# Antibody Fv substitutions against ribosomal protein uL22

The target is large ribosomal subunit protein uL22 from unclassified Candidatus Dependentiae.

Target sequence: MQFKAQTRYIWYSPYKLRLLADVIRGKDVVSAMQWLSMYKVKRTVPVYKTLKSAVANAKDRENHEPRDLVVAEVRVDQGPIRHYFKPGAQGRSVPLRARQSHITIVVAPRTDVEKTKNKKNKLAKEA

Starting template, numbered sequentially along each chain: VH: QVQLVQSGAEVKKPGASVKVSCKASGYTDDDDVYHWVRQAPGQGLEWMGYIFADNGLTKYNEKFKGKATMTSDTSASTAYMELSSLRSDDTAVYYCARYDDGEEDRMYWGQGTTVTVSS VL: DIVMTQSPSTLSASVGDRVTITCKASQSVNKYVAWYQQKPGKAPKLLISDASKLKSGVPSRFSGSGSGTEFTLTISSLQPDDFATYFCQQEDRTPWTFGQGTKLEIK

Predicted starting complex, target first:
Amino acid sequence: MQFKAQTRYIWYSPYKLRLLADVIRGKDVVSAMQWLSMYKVKRTVPVYKTLKSAVANAKDRENHEPRDLVVAEVRVDQGPIRHYFKPGAQGRSVPLRARQSHITIVVAPRTDVEKTKNKKNKLAKEA
Amino acid sequence: QVQLVQSGAEVKKPGASVKVSCKASGYTDDDDVYHWVRQAPGQGLEWMGYIFADNGLTKYNEKFKGKATMTSDTSASTAYMELSSLRSDDTAVYYCARYDDGEEDRMYWGQGTTVTVSS
Amino acid sequence: DIVMTQSPSTLSASVGDRVTITCKASQSVNKYVAWYQQKPGKAPKLLISDASKLKSGVPSRFSGSGSGTEFTLTISSLQPDDFATYFCQQEDRTPWTFGQGTKLEIK
Repeated sequence: MQFKAQTRYIWYSPYKLRLLADVIRGKDVVSAMQWLSMYKVKRTVPVYKTLKSAVANAKDRENHEPRDLVVAEVRVDQGPIRHYFKPGAQGRSVPLRARQSHITIVVAPRTDVEKTKNKKNKLAKEA
Repeated sequence: QVQLVQSGAEVKKPGASVKVSCKASGYTDDDDVYHWVRQAPGQGLEWMGYIFADNGLTKYNEKFKGKATMTSDTSASTAYMELSSLRSDDTAVYYCARYDDGEEDRMYWGQGTTVTVSS
Repeated sequence: DIVMTQSPSTLSASVGDRVTITCKASQSVNKYVAWYQQKPGKAPKLLISDASKLKSGVPSRFSGSGSGTEFTLTISSLQPDDFATYFCQQEDRTPWTFGQGTKLEIK
């Protein structure tokens, strides 16, 4: 059974967040949380919060502990473009834009991921 | 305006090392991720890895582990890549690139640094 | 590693022609494909991100489409400034990988 959480409208580009997604995808949850804690920049906070929320859902629904979970899926979707202004020369404003992101993290029990992997390996061996 | 200015061309002998610099200017945020990409003569582009300048975390393309070392100096807004134990097949143009998510939402590239390794 | 395979490798065309360059990924990269233009002695220039999102300052004659494993770059009416080499790149996962390039030459 998979447990999902999403954070929308993050004020960081999906481009940069996908680098974090790449690192944590497939890791056990404990290792992923440790890595995010070690890498302390403003963009890791929403990733960590989303992962923590997915883990809380697993605890609430099926009483899974973090040590039993892996990061099964991480998806970073492009959000809306926001427009803002920055001071320019001689009191003029420079129009700027920033893209927001949505992150989705899915965690699953290690045993479920291992069962799927074993079935795939068995099918490949029989082919 | 966002600019990446790289150090000048280098000619090296096999076995030597070279350190390429990439100085950024015009950025408005401190979330710096620098990518390094090489292009051998007449060839396509190869991603070498990235560095998060603020804490020094790196990820390398496995092909370049042990060959390349990426560092940064946040106070100087400069990323570095050192290539060790140079061989003739390390001859290439080396680019740094940085994504600006504040103003332009695009990837900016340095002008490239030609490294030539010859006996 | 995800292999990006471009076709054709070389394309001869005249000003005003419509051209299409295709890029195939060895496995799904969702929509996370960029297209770059490179002229001799210059750094690559980003044209399109996320398969179809045209970057500011890029002429509207450039367009991109695709998802999953197959992507196209289209130039609707070639201009003299468009003769260059074009690369696709997947940005779904590291290592980031580029297509081998398509050289667009004047006929």

All structures and outcomes here are computed predictions, plausible but not confirmed by measurement.

## 1. VH D101->S and VL R93->Y

Predicted binding is essentially unchanged, and the template stays. VH S101 gives up the salt bridge to target K16, while VL Y93 and VL D92 engage target R25. These gains may offset the loss.

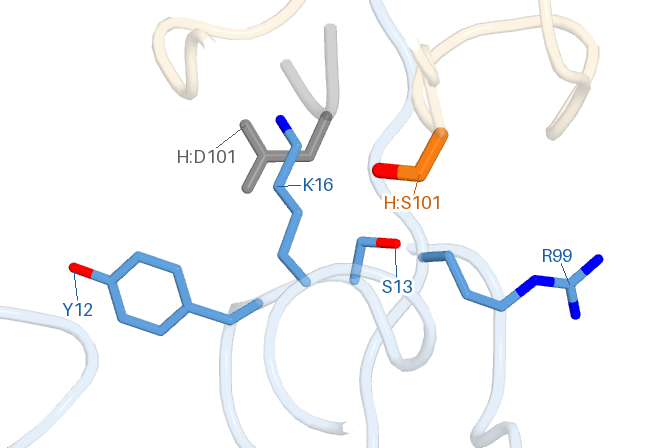
VH D101->S near target S13 and K16, with the old side chain gray, the new one orange and target residues blue. Each close-up shows one of several predicted models, with close polar atoms joined by dashes; the discussion ignores those that don't recur across predictions.

## 2. VH N55->M and VL E91->Y

The modelled interface holds level, so neither substitution is kept. VH M55 rests against target Y39 and V41, where asparagine only grazes Y39. VL Y91 meets target Y15 as glutamate does, and VH V33 leaves target L19.

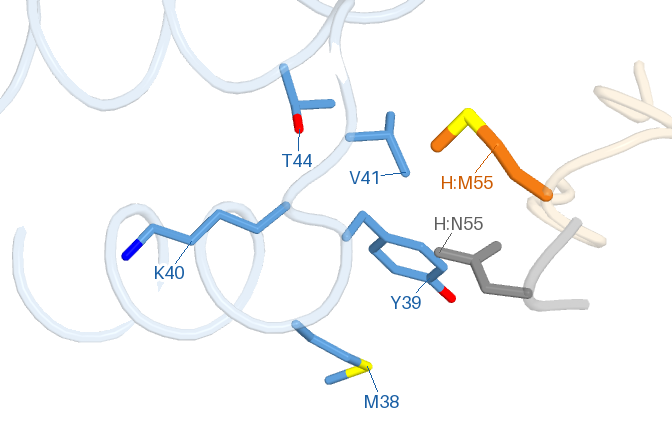
VH N55->M beside target Y39 and V41.

## 3. VH L57->V and VL R93->K

This mutant is a far poorer predicted binder. It has no reliable pose, so its contacts are unknown. In the template, VH L57 lies against target W35 and Y39, whereas VL R93 only brushes target D22. Shortening the leucine is therefore the likelier cause.

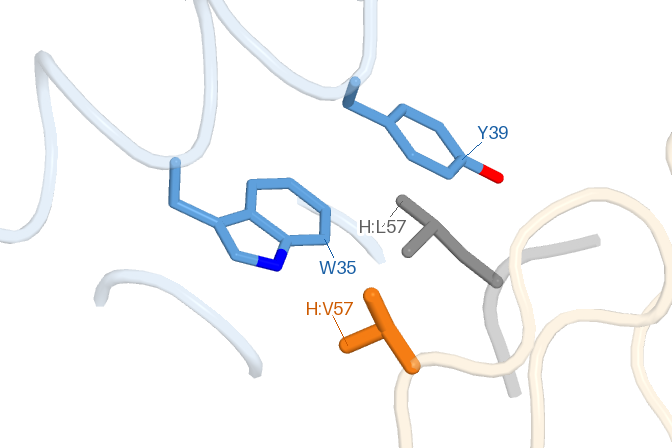
VH L57->V beside target W35 and Y39.

## 4. VH D54->P and VL W96->F

The pair is predicted to diminish binding. VL F96 keeps target L19 but loses Y15, and the salt bridge from VH K59 to target D22 disappears. VH D54 has only a faint contact with target V41 to lose, though proline could distort CDR-H2.

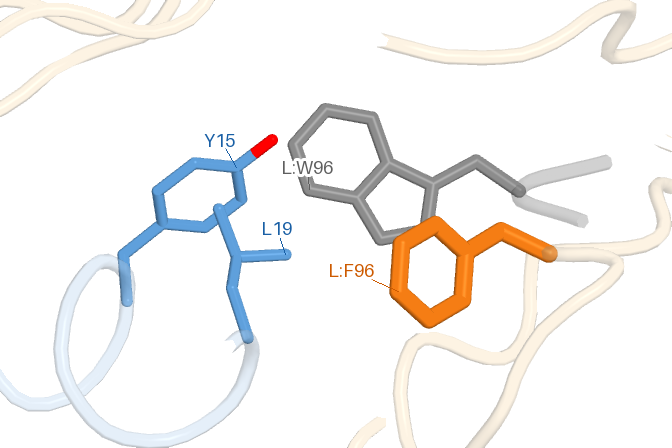
VL W96->F with target Y15 and L19.

## 5. VL Y32->M and VL D50->S

The modelled interface deteriorates. Target R18 loses both the ring of VL Y32 and the countercharge of VL D50, and methionine cannot reproduce tyrosine's hydrogen bond to the target V76 backbone. This arginine appears to favor aromatic and acidic partners.

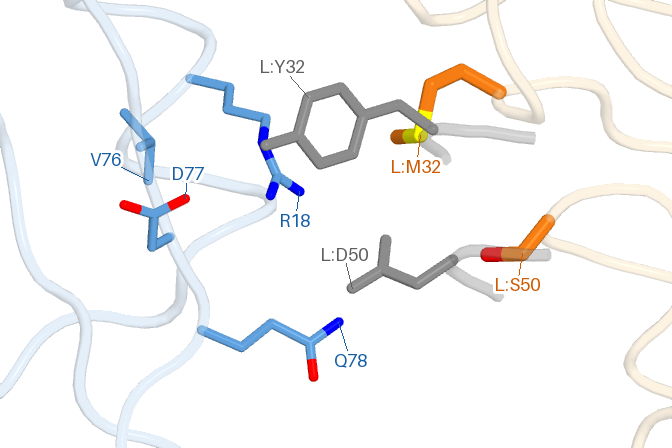
VL Y32->M and VL D50->S around target R18 and V76.

## 6. VH Y50->K and VH F52->H

Predicted binding diminishes sharply, and no dependable pose emerges. Both template rings cover target L19, with VH F52 also reaching target L20 and R43. Charged or polar replacements probably suit these leucines badly.

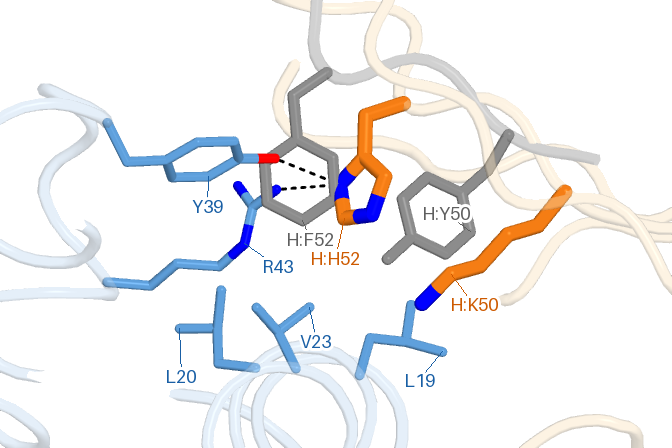
VH Y50->K and VH F52->H near target L19, L20 and R43.

## 7. VH F52->L and VH D105->K

The result is a poorer predicted binder. VH L52 lets go of target L19 and R43. The charge reversal at VH 105 removes a salt bridge to target R99, and the one from VH D101 to target K16 also goes. Either substitution could be responsible.

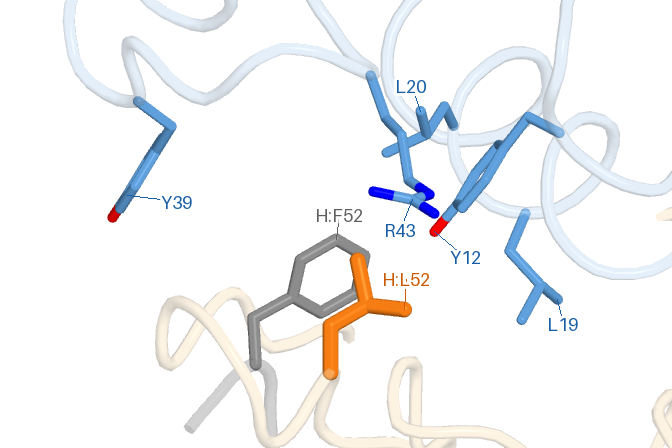
VH F52->L among target Y12, L19, L20 and R43.

## 8. VH T28->D and VH G102->Y

Predicted binding hardly moves, and the template stands. From positions previously almost idle, VH D28 makes a backbone hydrogen bond with target K86 and VH Y102 leans on target L96. Target Y15 meanwhile trades VH M107 and VL W96 for other partners, which may cancel the benefit.

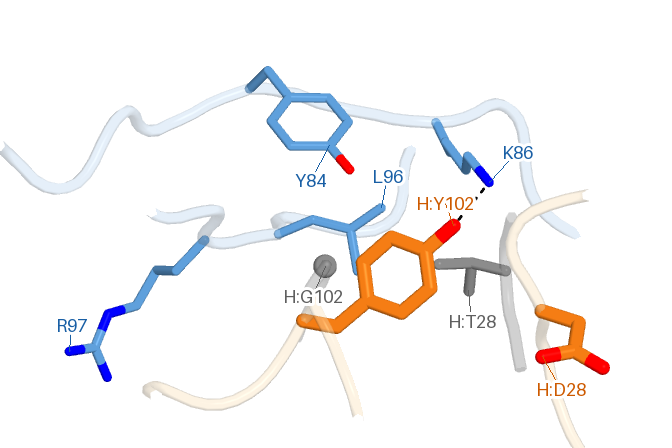
VH T28->D and VH G102->Y near target K86 and L96, with the old binder laid onto the new pose.

## 9. VH D101->S and VL W96->F

This combination is predicted to boost binding and becomes the template. The contacts do not explain why. VH S101 loses the salt bridge to target K16, VL F96 retains target L19 without Y15, and VH H35 and K59 lose contacts too. The contrast with mutant 4, which shares VL F96, casts suspicion on that mutant's proline.

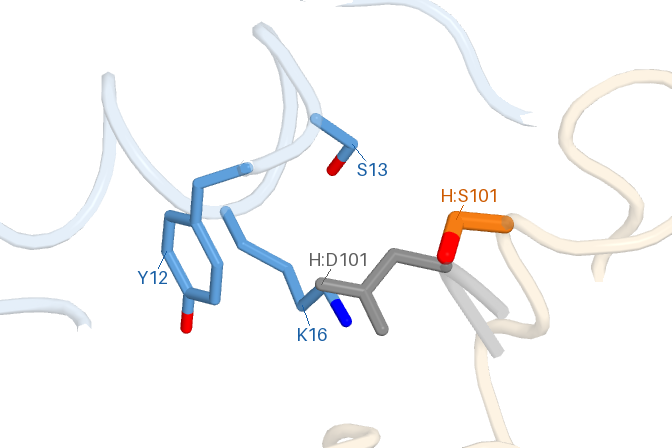
VH D101->S beside target Y12, S13 and K16.

## 10. VH D32->Y and VH Y50->V

The modelled interface deteriorates severely, leaving no trustworthy pose. In the current template, VH D32 forms a salt bridge with target K16 and VH Y50 covers target L19. Removing the charge, shrinking the ring to valine, or both may account for the drop.

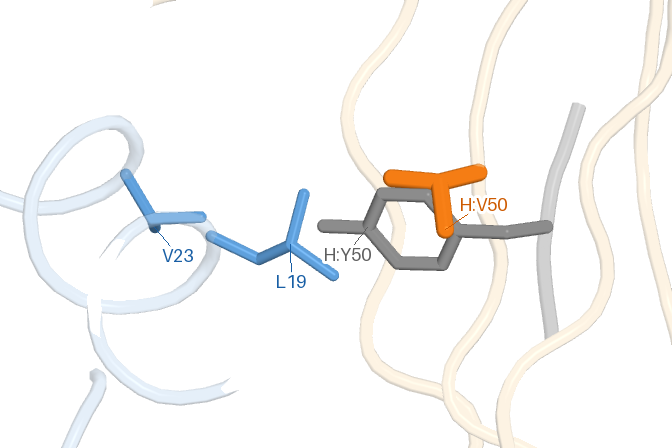
VH Y50->V facing target L19 and V23.

## 11. VH D54->E and VH L57->I

These substitutions are predicted to diminish binding greatly. VH E54 preserves the salt bridge that aspartate now makes with target R43, but VH I57 keeps only target Y39 and loses W35. VL R93 also approaches the like-charged target R25. Together with mutant 3, this suggests that beta-branched side chains fit poorly at VH 57.

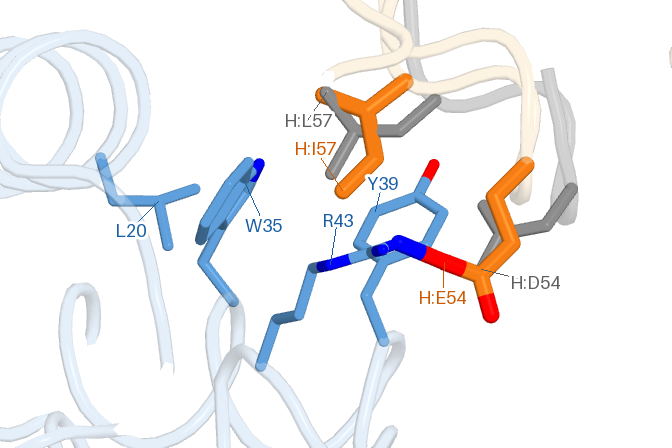
VH D54->E and VH L57->I near target W35, Y39 and R43.

## 12. VH Y50->W and VH S101->D

The modelled interface improves, and this mutant is the new template, still carrying VL F96. The larger ring of VH W50 spans target V23 as well as L19. Restored VH D101 contacts target S13, pairs with K16 and makes a backbone hydrogen bond with R99. Wider hydrophobic coverage and charge pairing may both contribute.

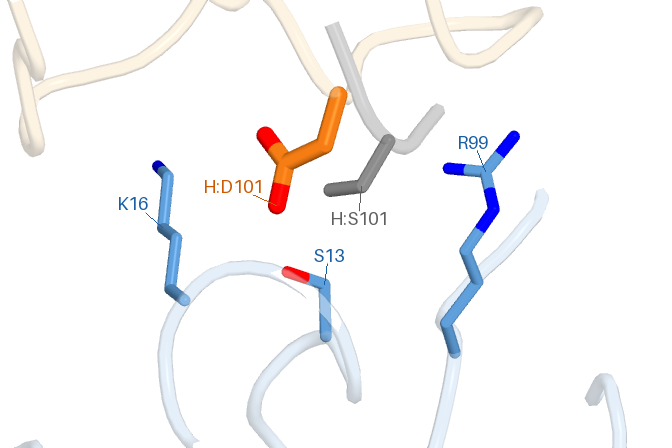
VH S101->D with target S13, K16 and R99.

## 13. VH F52->W and VH D54->Q

A much poorer predicted binder results. VH W52 exchanges target R43 for L20, neutral VH Q54 drops the salt bridge to R43, and VH N55 loses its hydrogen bond to the same residue. Stripping this arginine of partners plausibly outweighs the contacts gained elsewhere.

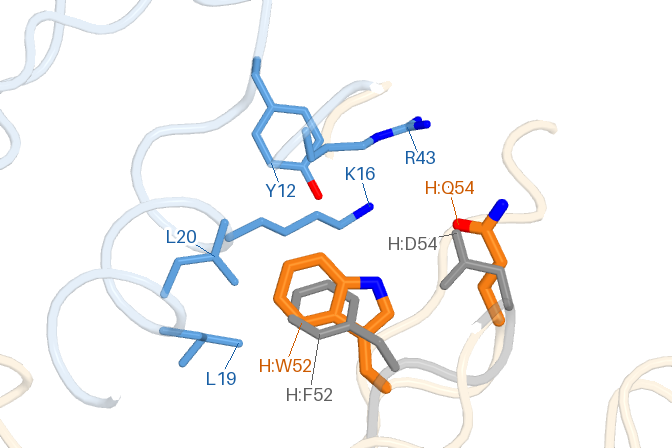
VH F52->W and VH D54->Q near target K16, L19, L20 and R43.

## 14. VH D101->T and VH E103->D

The mutant is a comparable predicted binder and is not adopted. VH T101 only skims target S13 and K16, while VH D103 keeps the backbone hydrogen bond with target R97. As in mutants 1 and 9, the salt bridge from VH 101 looks dispensable.

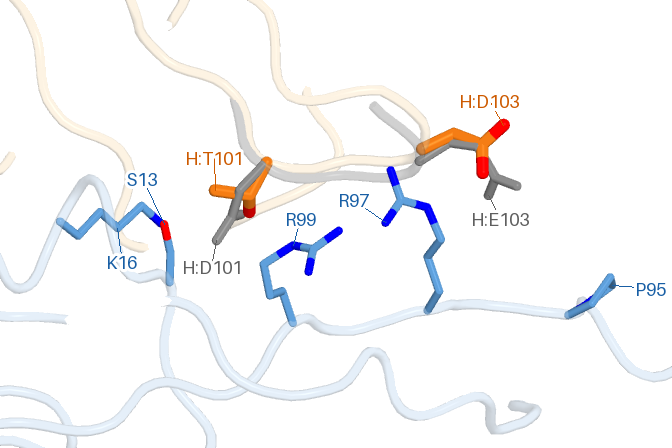
VH D101->T and VH E103->D beside target S13, K16 and R97.

## 15. VH A53->S and VH Y99->H

Predicted binding stays about level, as does the choice of template. VH 53 has no lasting target contact with either side chain. VH H99 holds target Y15 but loses K16, perhaps compensated by a new hydrogen bond from VH D101 to target S13.

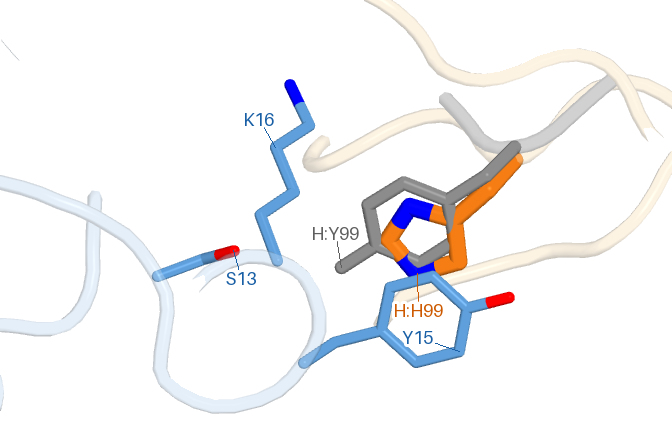
VH Y99->H near target S13, Y15 and K16.

## 16. VH A53->S and VH E103->P

The modelled interface neither improves nor deteriorates, so the template remains. VH S53 again finds no partner. VH P103 forfeits the backbone hydrogen bond with target R97, which apparently matters little.

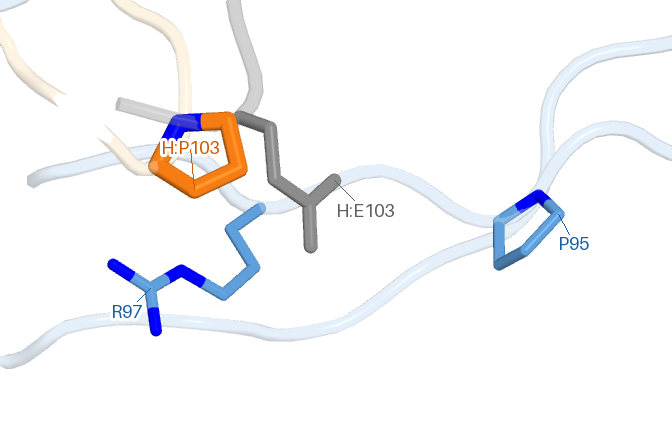
VH E103->P beside target P95 and R97.

## 17. VH G102->N and VL R93->L

No clear change in binding is predicted, and neither substitution is carried forward. VH N102 trades glycine's backbone hydrogen bond with target R99 for a hydrogen bond to Y84 and contact with L96, seemingly an even exchange. VL L93 stays peripheral, just brushing target D22 and R25.

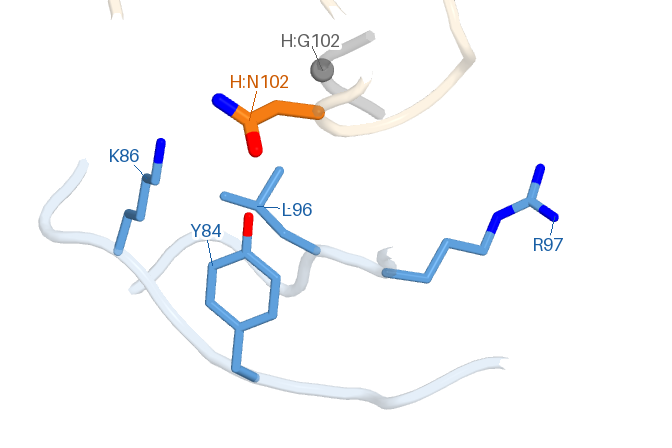
VH G102->N near target Y84 and L96.

## The final design and what the target favors

Mutant 12 is the best design, differing from the start by VH Y50->W and VL W96->F. It is a far better predicted binder than the start, with moderate confidence in its modelled interface.

Final sequences: VH: QVQLVQSGAEVKKPGASVKVSCKASGYTDDDDVYHWVRQAPGQGLEWMGWIFADNGLTKYNEKFKGKATMTSDTSASTAYMELSSLRSDDTAVYYCARYDDGEEDRMYWGQGTTVTVSS VL: DIVMTQSPSTLSASVGDRVTITCKASQSVNKYVAWYQQKPGKAPKLLISDASKLKSGVPSRFSGSGSGTEFTLTISSLQPDDFATYFCQQEDRTPFTFGQGTKLEIK

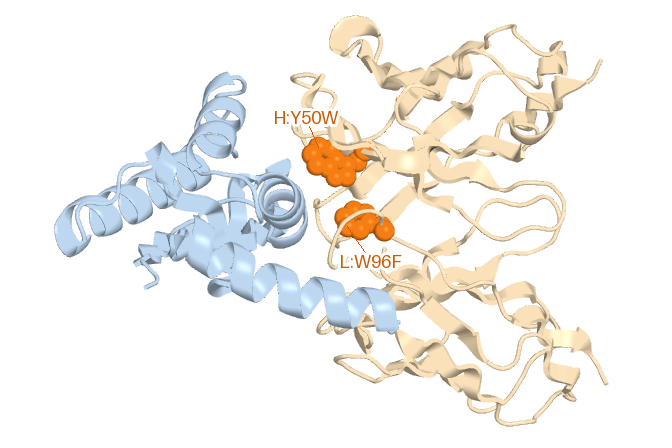
The final complex, with the target pale blue, the binder pale orange and side chains that differ from the start as orange spheres.

The predictions favor an aromatic cluster around the helical target residue L19: VH W50, which also reaches target V23, with VH F52 and VL F96. Beside it, they favor leucine at VH 57 against target W35 and Y39. A ring at VH 99 meets target Y15, and VL T94 hydrogen-bonds to target D22.

Around this core, the target's arginines appear to want acidic partners. VH D31 and D54 pair with target R43, VH D105 with target R99, and VL D92 with target R18, which also rests on VL Y32. VH 53, VH 101 to 103 and VL 93 tolerate some variety.

The predictions argue against small or charged residues at VH 50, replacing VH F52, beta-branching at VH 57, and removing partners from target R18, R43 or, through charge reversal, R99. Every mutant carries a pair of substitutions, so these single-position preferences remain inferences.